The binder covers a stretch of β-sheet and the adjoining loops on an Orange domain-containing protein from Ligilactobacillus hayakitensis. This surface combines exposed hydrophobic side chains, several polar groups and a segment rich in lysine and arginine.

Target sequence: MEGIRLNDEKYDKMVKRILENLQPYFKLQKINTIYSIQVVDNPYQKKYNFFFVIAKKKQRTRSIPIGILHDYRMEALEELCHQLKQKVDFTLRFENFEAQTWDDGRKIYDI

Starting minibinder, 79 residues: SLEELLKQLVEIAKKKFKEGVSKPMSKVKSKEGEEFVAYIYPDEQTGDGYWFIFFLDDKTIHVYVDKNDNYEVEVFDNN

Modelled complex:
Amino acid sequence: MEGIRLNDEKYDKMVKRILENLQPYFKLQKINTIYSIQVVDNPYQKKYNFFFVIAKKKQRTRSIPIGILHDYRMEALEELCHQLKQKVDFTLRFENFEAQTWDDGRKIYDI
Amino acid sequence: SLEELLKQLVEIAKKKFKEGVSKPMSKVKSKEGEEFVAYIYPDEQTGDGYWFIFFLDDKTIHVYVDKNDNYEVEVFDNN
């Protein structure tokens, strides 16, 4: 089901590409594995980097780059993450955002 | 060459690991003065090492280093 926000299709291709990039690494029904998506604020290159994170019991965490948002605005990030979350059950973790907030002042929590 | 780049990044990661990591994102330099942007975090599953993710224009390169000077490298193309 599509979201009801304005421009719901704006990031459809990017979401699709992120899902395609993570798909080879996702295994359904793995009981010893925790999956998440890590979103990293990269202020040096003015972009947001997305990683699929695979945490297996007693093994090193593995991180796969699955996408880059070059539109370096919090509104753009929020919209992309909202659309992505409509398609996945994985927690989205936000790293290196320090004291930043969404545009409306809410703190940035994992979703 | 890619081999020379990877050797350079591994040396940077080992040096930065020994110096200590205080921020997850920083600019780091090779001994030759070339500068790279790195995202750096500990591997909480093992507790012995750190991941260094280097963001290049066409590649993202993951380097793991630990306290015993072991390392691993994984190279991803940016598409």

On the target, V40, F51, I64 and P65 supply nonpolar surface, Q38 and S63 offer hydrogen bonds, and a loop presents Y44 and Q45. The basic segment runs from K56 to R62. The binder meets this site with five strands and nearby loops. All structures here are computer models, and the effects on binding are predicted from them rather than measured. Each mutant is compared with the reference, the best design up to that point.

## Mutant 1: positions 25 and 37

M25→Y/V37→R is predicted to bind far worse than the starting design. In the reference, binder M25 on strand 1 rests against target N42 and Y44, and binder V37 on strand 2 meets target Y44 and Q45. The mutant cannot be placed reliably on the target, so its contacts are unknown. Bulkier, more polar side chains may fit poorly against this loop, but neither change can be blamed individually.

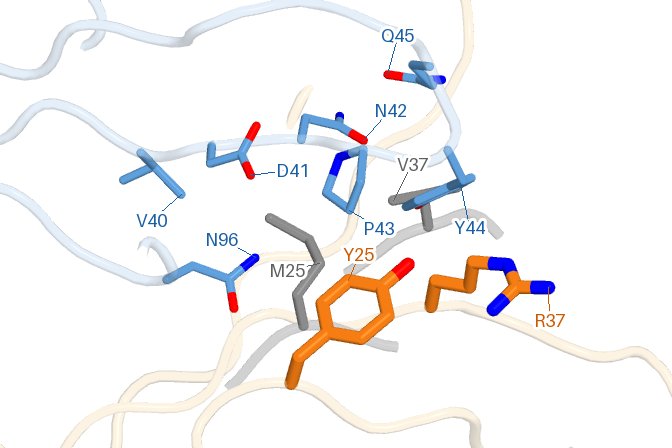
M25→Y/V37→R near target N42, Y44 and Q45, with old side chains in gray, new ones in orange and target residues in blue. Dashes in these pictures mark polar contacts in a single prediction; only those that persist from model to model count as bonds in the text.

## Mutant 2: positions 45 and 55

Q45→E/F55→L is expected to enhance affinity greatly. The binder's loop residue Q45 only grazes the basic segment, whereas E45 lies against target K57 and hydrogen-bonds to the K58 backbone. A carboxylate plausibly suits these positive surroundings. On strand 3, binder L55 keeps the backbone hydrogen bond to target Q45 and the contact with N49, but leaves F51. Binder P24 also reaches target N96. The two changes share the credit and enter the reference.

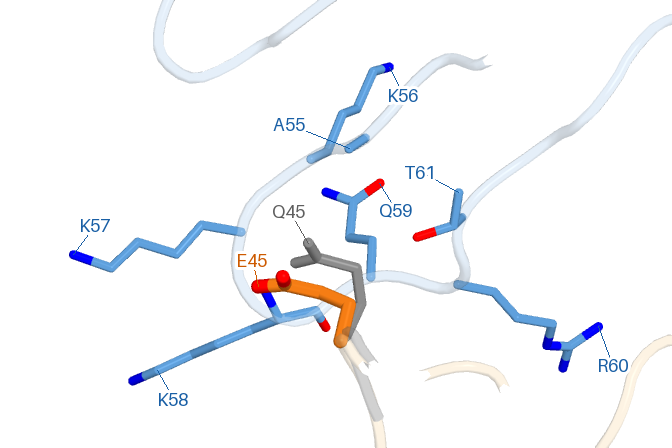
Q45→E beside target residues A55 through T61.

## Mutant 3: positions 56 and 76

L56→A/F76→Y is predicted to leave binding about the same. The binder's loop residue L56 has no lasting target contact, and alanine only brushes target Q45 and K47. On strand 5, tyrosine covers target I64 and P65 as phenylalanine does. Shifts elsewhere may offset one another: for example, binder D57 gains a salt bridge to target K47, while binder Y39 loses target Q38. Neither change is kept.

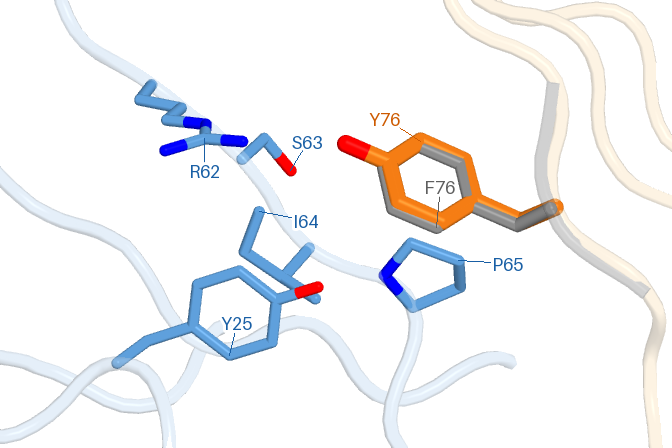
F76→Y with target R62, I64 and P65.

## Mutant 4: positions 59 and 73

K59→D/V73→I is expected neither to help nor to hurt. These binder positions, on strands 4 and 5, make no persistent contact with the target before or after, which probably explains why even a charge reversal matters so little. The reference stands.

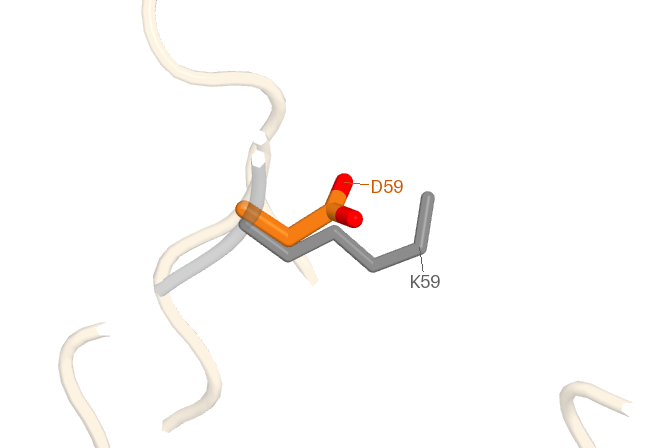
K59→D, with no target residue near enough to show.

## Mutant 5: positions 50 and 76

Y50→I/F76→Y is predicted to boost binding, and both changes carry forward. Binder position 50 on strand 3 has no stable target contact with either side chain, and Y76 preserves the packing on target I64 and P65. Elsewhere, binder N78 gains target I68 and binder T46 loses target R60. These contacts do not clearly explain the gain.

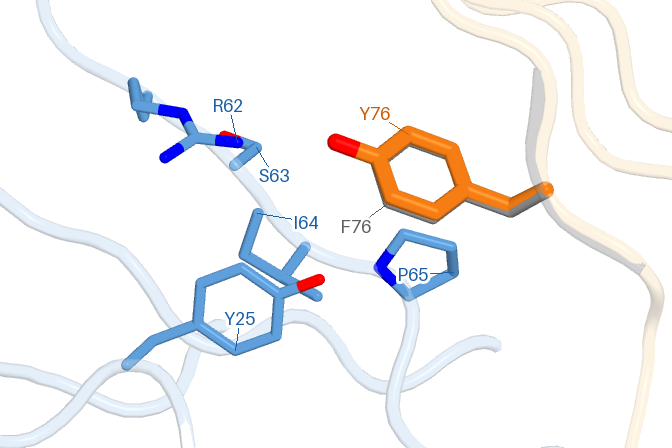
F76→Y among target Y25 and residues R62 through P65.

## Mutant 6: position 74

With E74→D, predicted affinity is essentially unchanged. In the reference, binder E74 on strand 5 only skims target R62 and S63. The shorter aspartate forms a salt bridge with that arginine, as does binder E72. Surface ion pairs often gain little over contact with water, which may be why the new pairing brings no advantage. E74 stays.

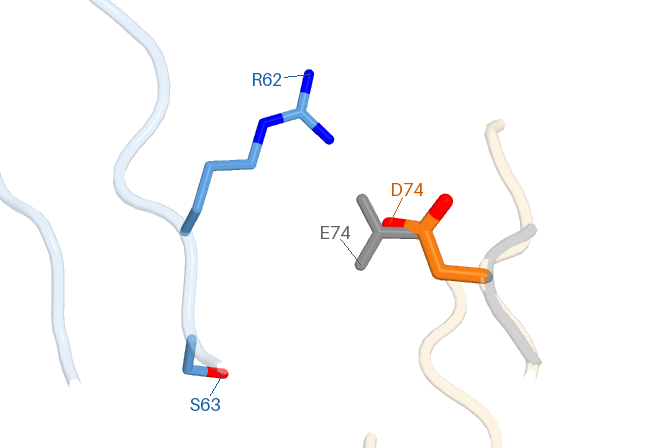
E74→D next to target R62 and S63.

## Mutant 7: positions 64 and 76

Y64→Q/Y76→M is expected to reduce affinity and is set aside. Binder Q64 on strand 4 still touches target R60 and adds a hydrogen bond to it, while binder M76 still meets target I64 and P65. However, binder E45 and H62 lose their hydrogen bonds to the target backbone. Flexible chains may support the interface less well than rings do, though the effects of the two changes are not separated.

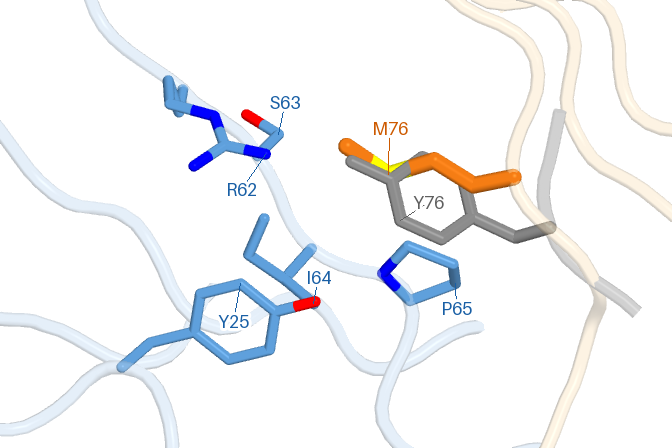
Y76→M with target R62, I64 and P65.

## Mutant 8: position 41

Y41→E is predicted to bind better and becomes the reference. Binder Y41 on strand 2 hydrogen-bonds to target S63, and glutamate keeps that partner while also bonding to target Q38. Binder H62 loses some packing against target S63. As the only change, E41 earns the credit, probably because a carboxylate can accept hydrogen bonds from an amide and a hydroxyl at once.

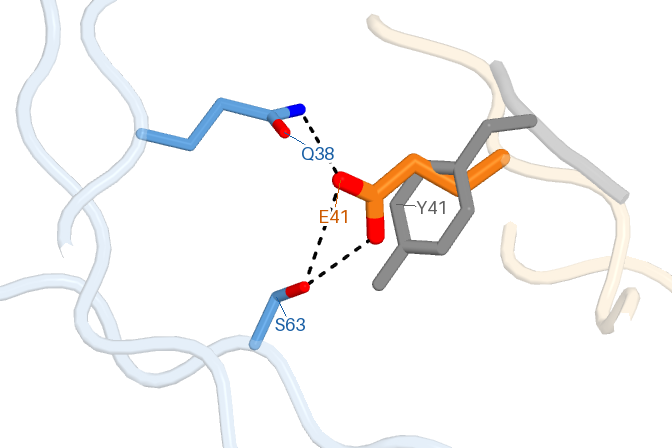
Y41→E with target Q38 and S63.

## Mutant 9: position 27

K27→L makes no appreciable difference to predicted binding. At this strand 1 position, both side chains lie against target Y44. The contact seems to rely on hydrocarbon surface, which the stem of lysine supplies about as well as leucine. The reference retains K27.

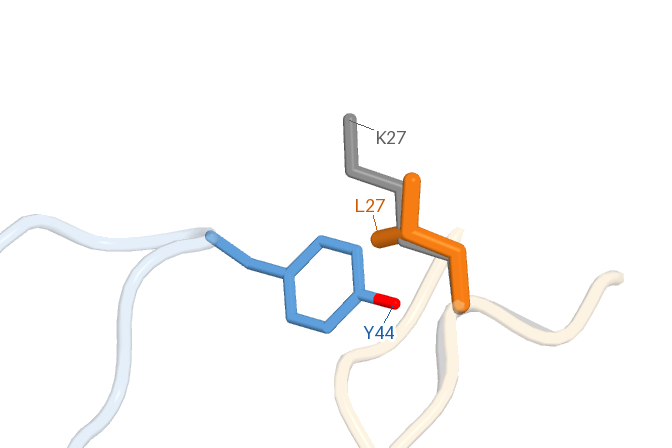
K27→L beside target Y44.

## Mutant 10: positions 51 and 76

W51→L/Y76→L is expected to hurt badly. Binder W51 on strand 3 lies against target R60 and hydrogen-bonds to the T61 backbone, and leucine, lacking both the ring and its NH, does neither. Binder L76 keeps target P65 but gives up the tyrosine's contact with target I64 and hydrogen bond to R62. Both changes strip away interactions, so either could drive the loss, and neither is adopted.

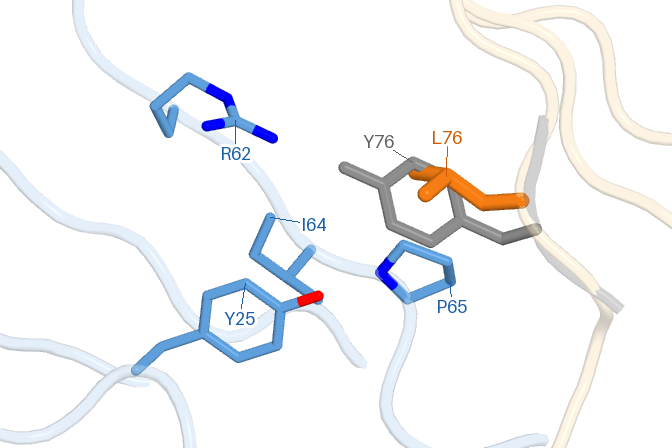
Y76→L near target Y25, R62, I64 and P65.

## Mutant 11: positions 60 and 72

T60→L/E72→G is predicted to diminish binding sharply. In the reference, binder T60 on strand 4 touches target P65, and binder E72 on strand 5 forms a salt bridge with target R60. No trustworthy arrangement emerges for the mutant complex. Glycine cannot make that salt bridge and tends to weaken strands, while leucine might crowd the proline, but these explanations are conjecture. The reference is unchanged.

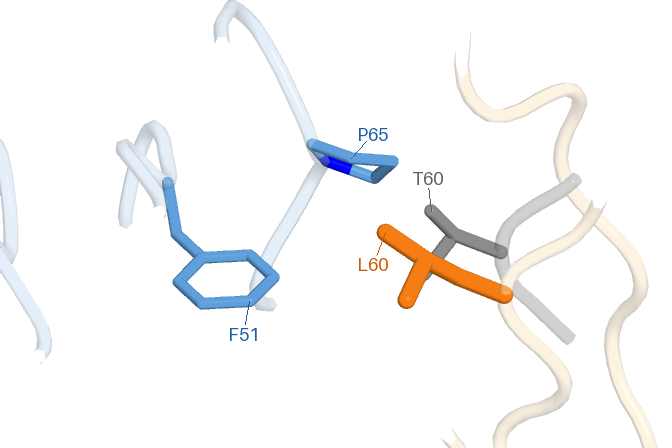
T60→L with target F51 and P65.

## Mutant 12: positions 24 and 43

P24→E/D43→N is predicted to bind much worse, and both loop changes are dropped. Binder E24 loses the proline's contact with target N96. Binder N43 touches target T61 but lacks the aspartate's hydrogen bond to that backbone and its packing on target R60. Hydrogen bonds from binder E41, E45 and Y76 also disappear, suggesting a wider disturbance that either change might cause.

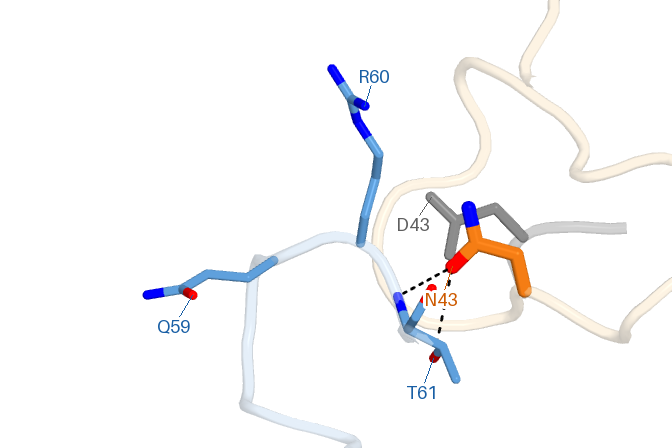
D43→N beside target Q59, R60 and T61.

## Mutant 13: positions 43 and 79

Reduced affinity is expected for D43→E/N79→A, so the reference holds. Binder E43 keeps the contacts with target R60 and T61, and the binder's last residue remains at the fringe of target R17 and N21. Elsewhere, target R62 loses its salt bridge with binder E74 and its hydrogen bond with binder Y76. The contacts at the changed positions do not themselves account for the decline.

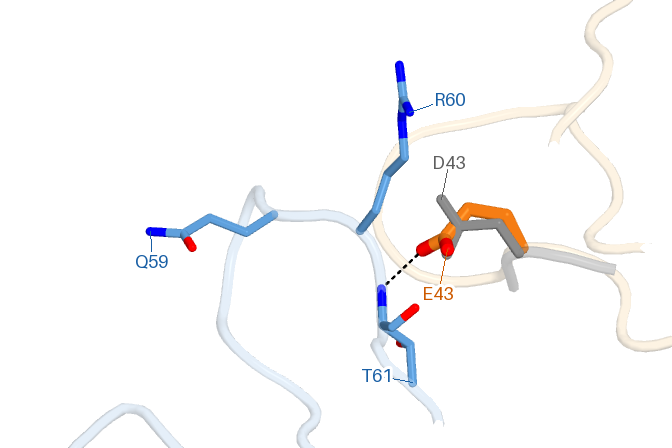
D43→E with target Q59, R60 and T61.

## Mutant 14: position 64

Y64→L is expected to hurt and is not retained. Leucine still meets target R60, but the hydrogen bond from binder E41 to target Q38 is lost. An aromatic face can interact favorably with arginine's flat, charged end, so leucine probably offers a poorer version of the same contact.

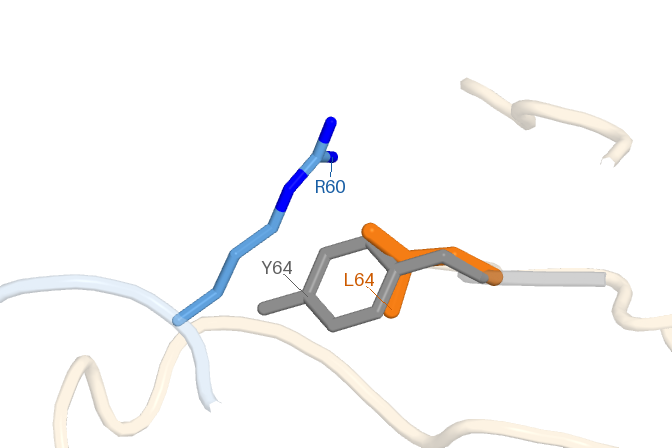
Y64→L next to target R60.

## Mutant 15: positions 39 and 41

Y39→Q/E41→D, both on strand 2, is predicted to diminish binding. Binder Q39 preserves the hydrogen bond to target Q38 and the packing on V40 and F51, but no longer touches E95. Binder D41 loses the glutamate's hydrogen bonds to target Q38 and S63. Aspartate appears too short to reach them, although removing the ring at binder position 39 may also contribute. The reference keeps Y39 and E41.

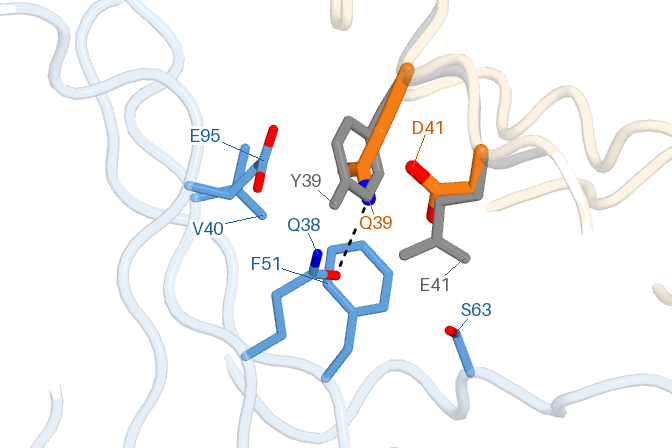
Y39→Q/E41→D among target Q38, V40, F51, S63 and E95.

## Mutant 16: position 64

Y64→A is expected to reduce affinity severely. Alanine remains in touch with target R60, but binder E41 and D43 lose their hydrogen bonds to target Q38 and T61, respectively. The decline from tyrosine to leucine to alanine suggests that a broad side chain against the arginine matters and may steady other contacts. Tyrosine stays.

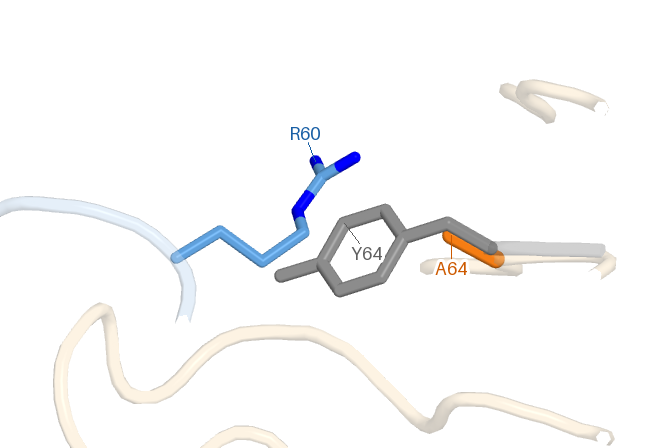
Y64→A beside target R60.

## Mutant 17: position 76

The reversion Y76→F is predicted to bind about as well as the reference, which keeps Y76. Phenylalanine covers target I64 and P65 without the hydrogen bond to R62, so the hydroxyl looks dispensable. This agrees with mutant 3 and hints that Y50→I supplies the gain in mutant 5, perhaps indirectly through the binder's fold.

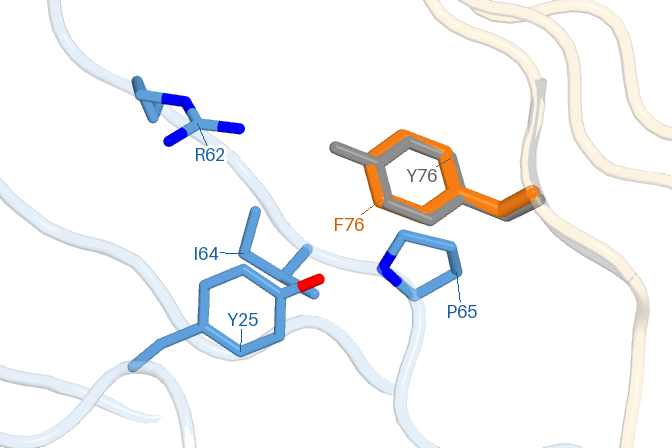
Y76→F with target Y25, R62, I64 and P65.

## Mutant 18: position 43

D43→A is expected to have little effect on affinity and is not carried forward. Alanine still lies against target R60 and hydrogen-bonds through its own backbone to that of target T61, while binder E44 picks up a salt bridge to the arginine. An acid at binder position 43 therefore seems unnecessary, making lost charge alone an unlikely explanation for mutant 12.

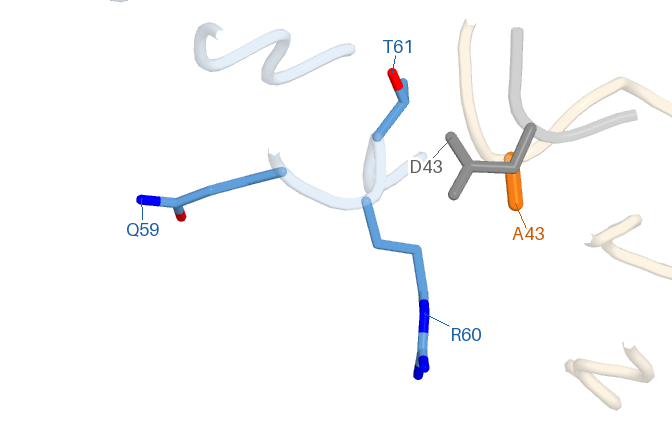
D43→A near target Q59, R60 and T61.

## Mutant 19: positions 27 and 55

K27→N/L55→S is predicted to bind far worse, leaving the reference in place. Binder N27 still touches target Y44. Binder S55 keeps the backbone hydrogen bond to target Q45 and trades leucine's packing for hydrogen bonds to target Q45, K47 and N49, while binder E41 loses target Q38. Both changes remove nonpolar surface, and the new hydrogen bonds, which compete with water, may not repay that loss.

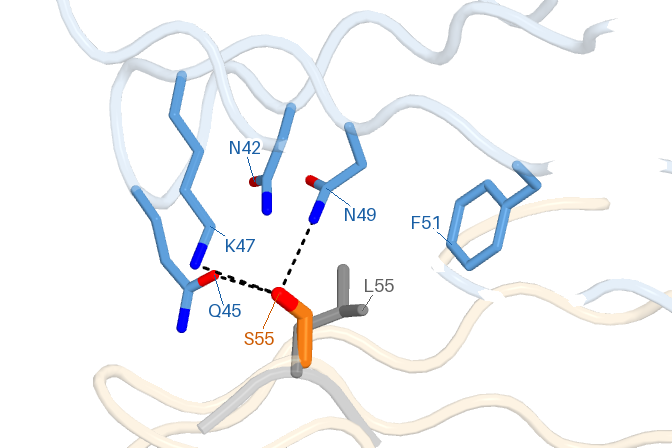
L55→S among target N42, Q45, K47, N49 and F51.

## The resulting design and the target's preferences

The best design overall is mutant 8, which carries Y41→E/Q45→E/Y50→I/F55→L/F76→Y. It is predicted to bind far better than the starting design, and its interface is modelled with confidence.

Final sequence: SLEELLKQLVEIAKKKFKEGVSKPMSKVKSKEGEEFVAYIEPDEETGDGIWFIFLLDDKTIHVYVDKNDNYEVEVYDNN

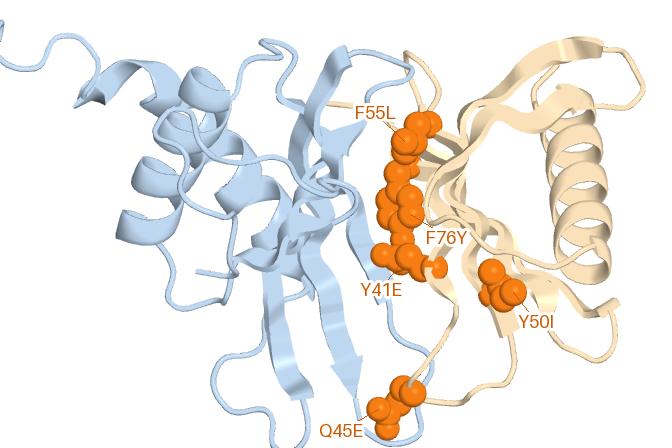
The whole final complex, with the target in pale blue, the binder in pale orange and side chains that differ from the start as orange spheres.

The predictions most clearly favor glutamate at binder position 41, long enough to link target Q38 and S63, and tyrosine at binder position 64, against target R60. Evidence from paired changes is less direct. It supports binder W51 and E72 around that same arginine, binder E45 beside the target's lysines, and binder Y39 over target V40 and F51. It also supports either phenylalanine or tyrosine at binder position 76, covering target I64 and P65.

Around the target's Y44 loop, the models favor side chains with hydrocarbon surface: binder M25, V37 and L55, with lysine or leucine at 27. Binder position 43 tolerates alanine, and 74 accepts either acid. Binder P24 and T60 are safest retained, since each is replaced in a pair with a large predicted loss.

The predictions argue against replacing the aromatics around target R60 with smaller side chains, shortening binder E41, or putting bulky or small polar residues in place of those that pack around the target's Y44 loop. Extra hydrogen bonds and salt bridges do not reliably improve predicted binding, especially when they come at the expense of packing.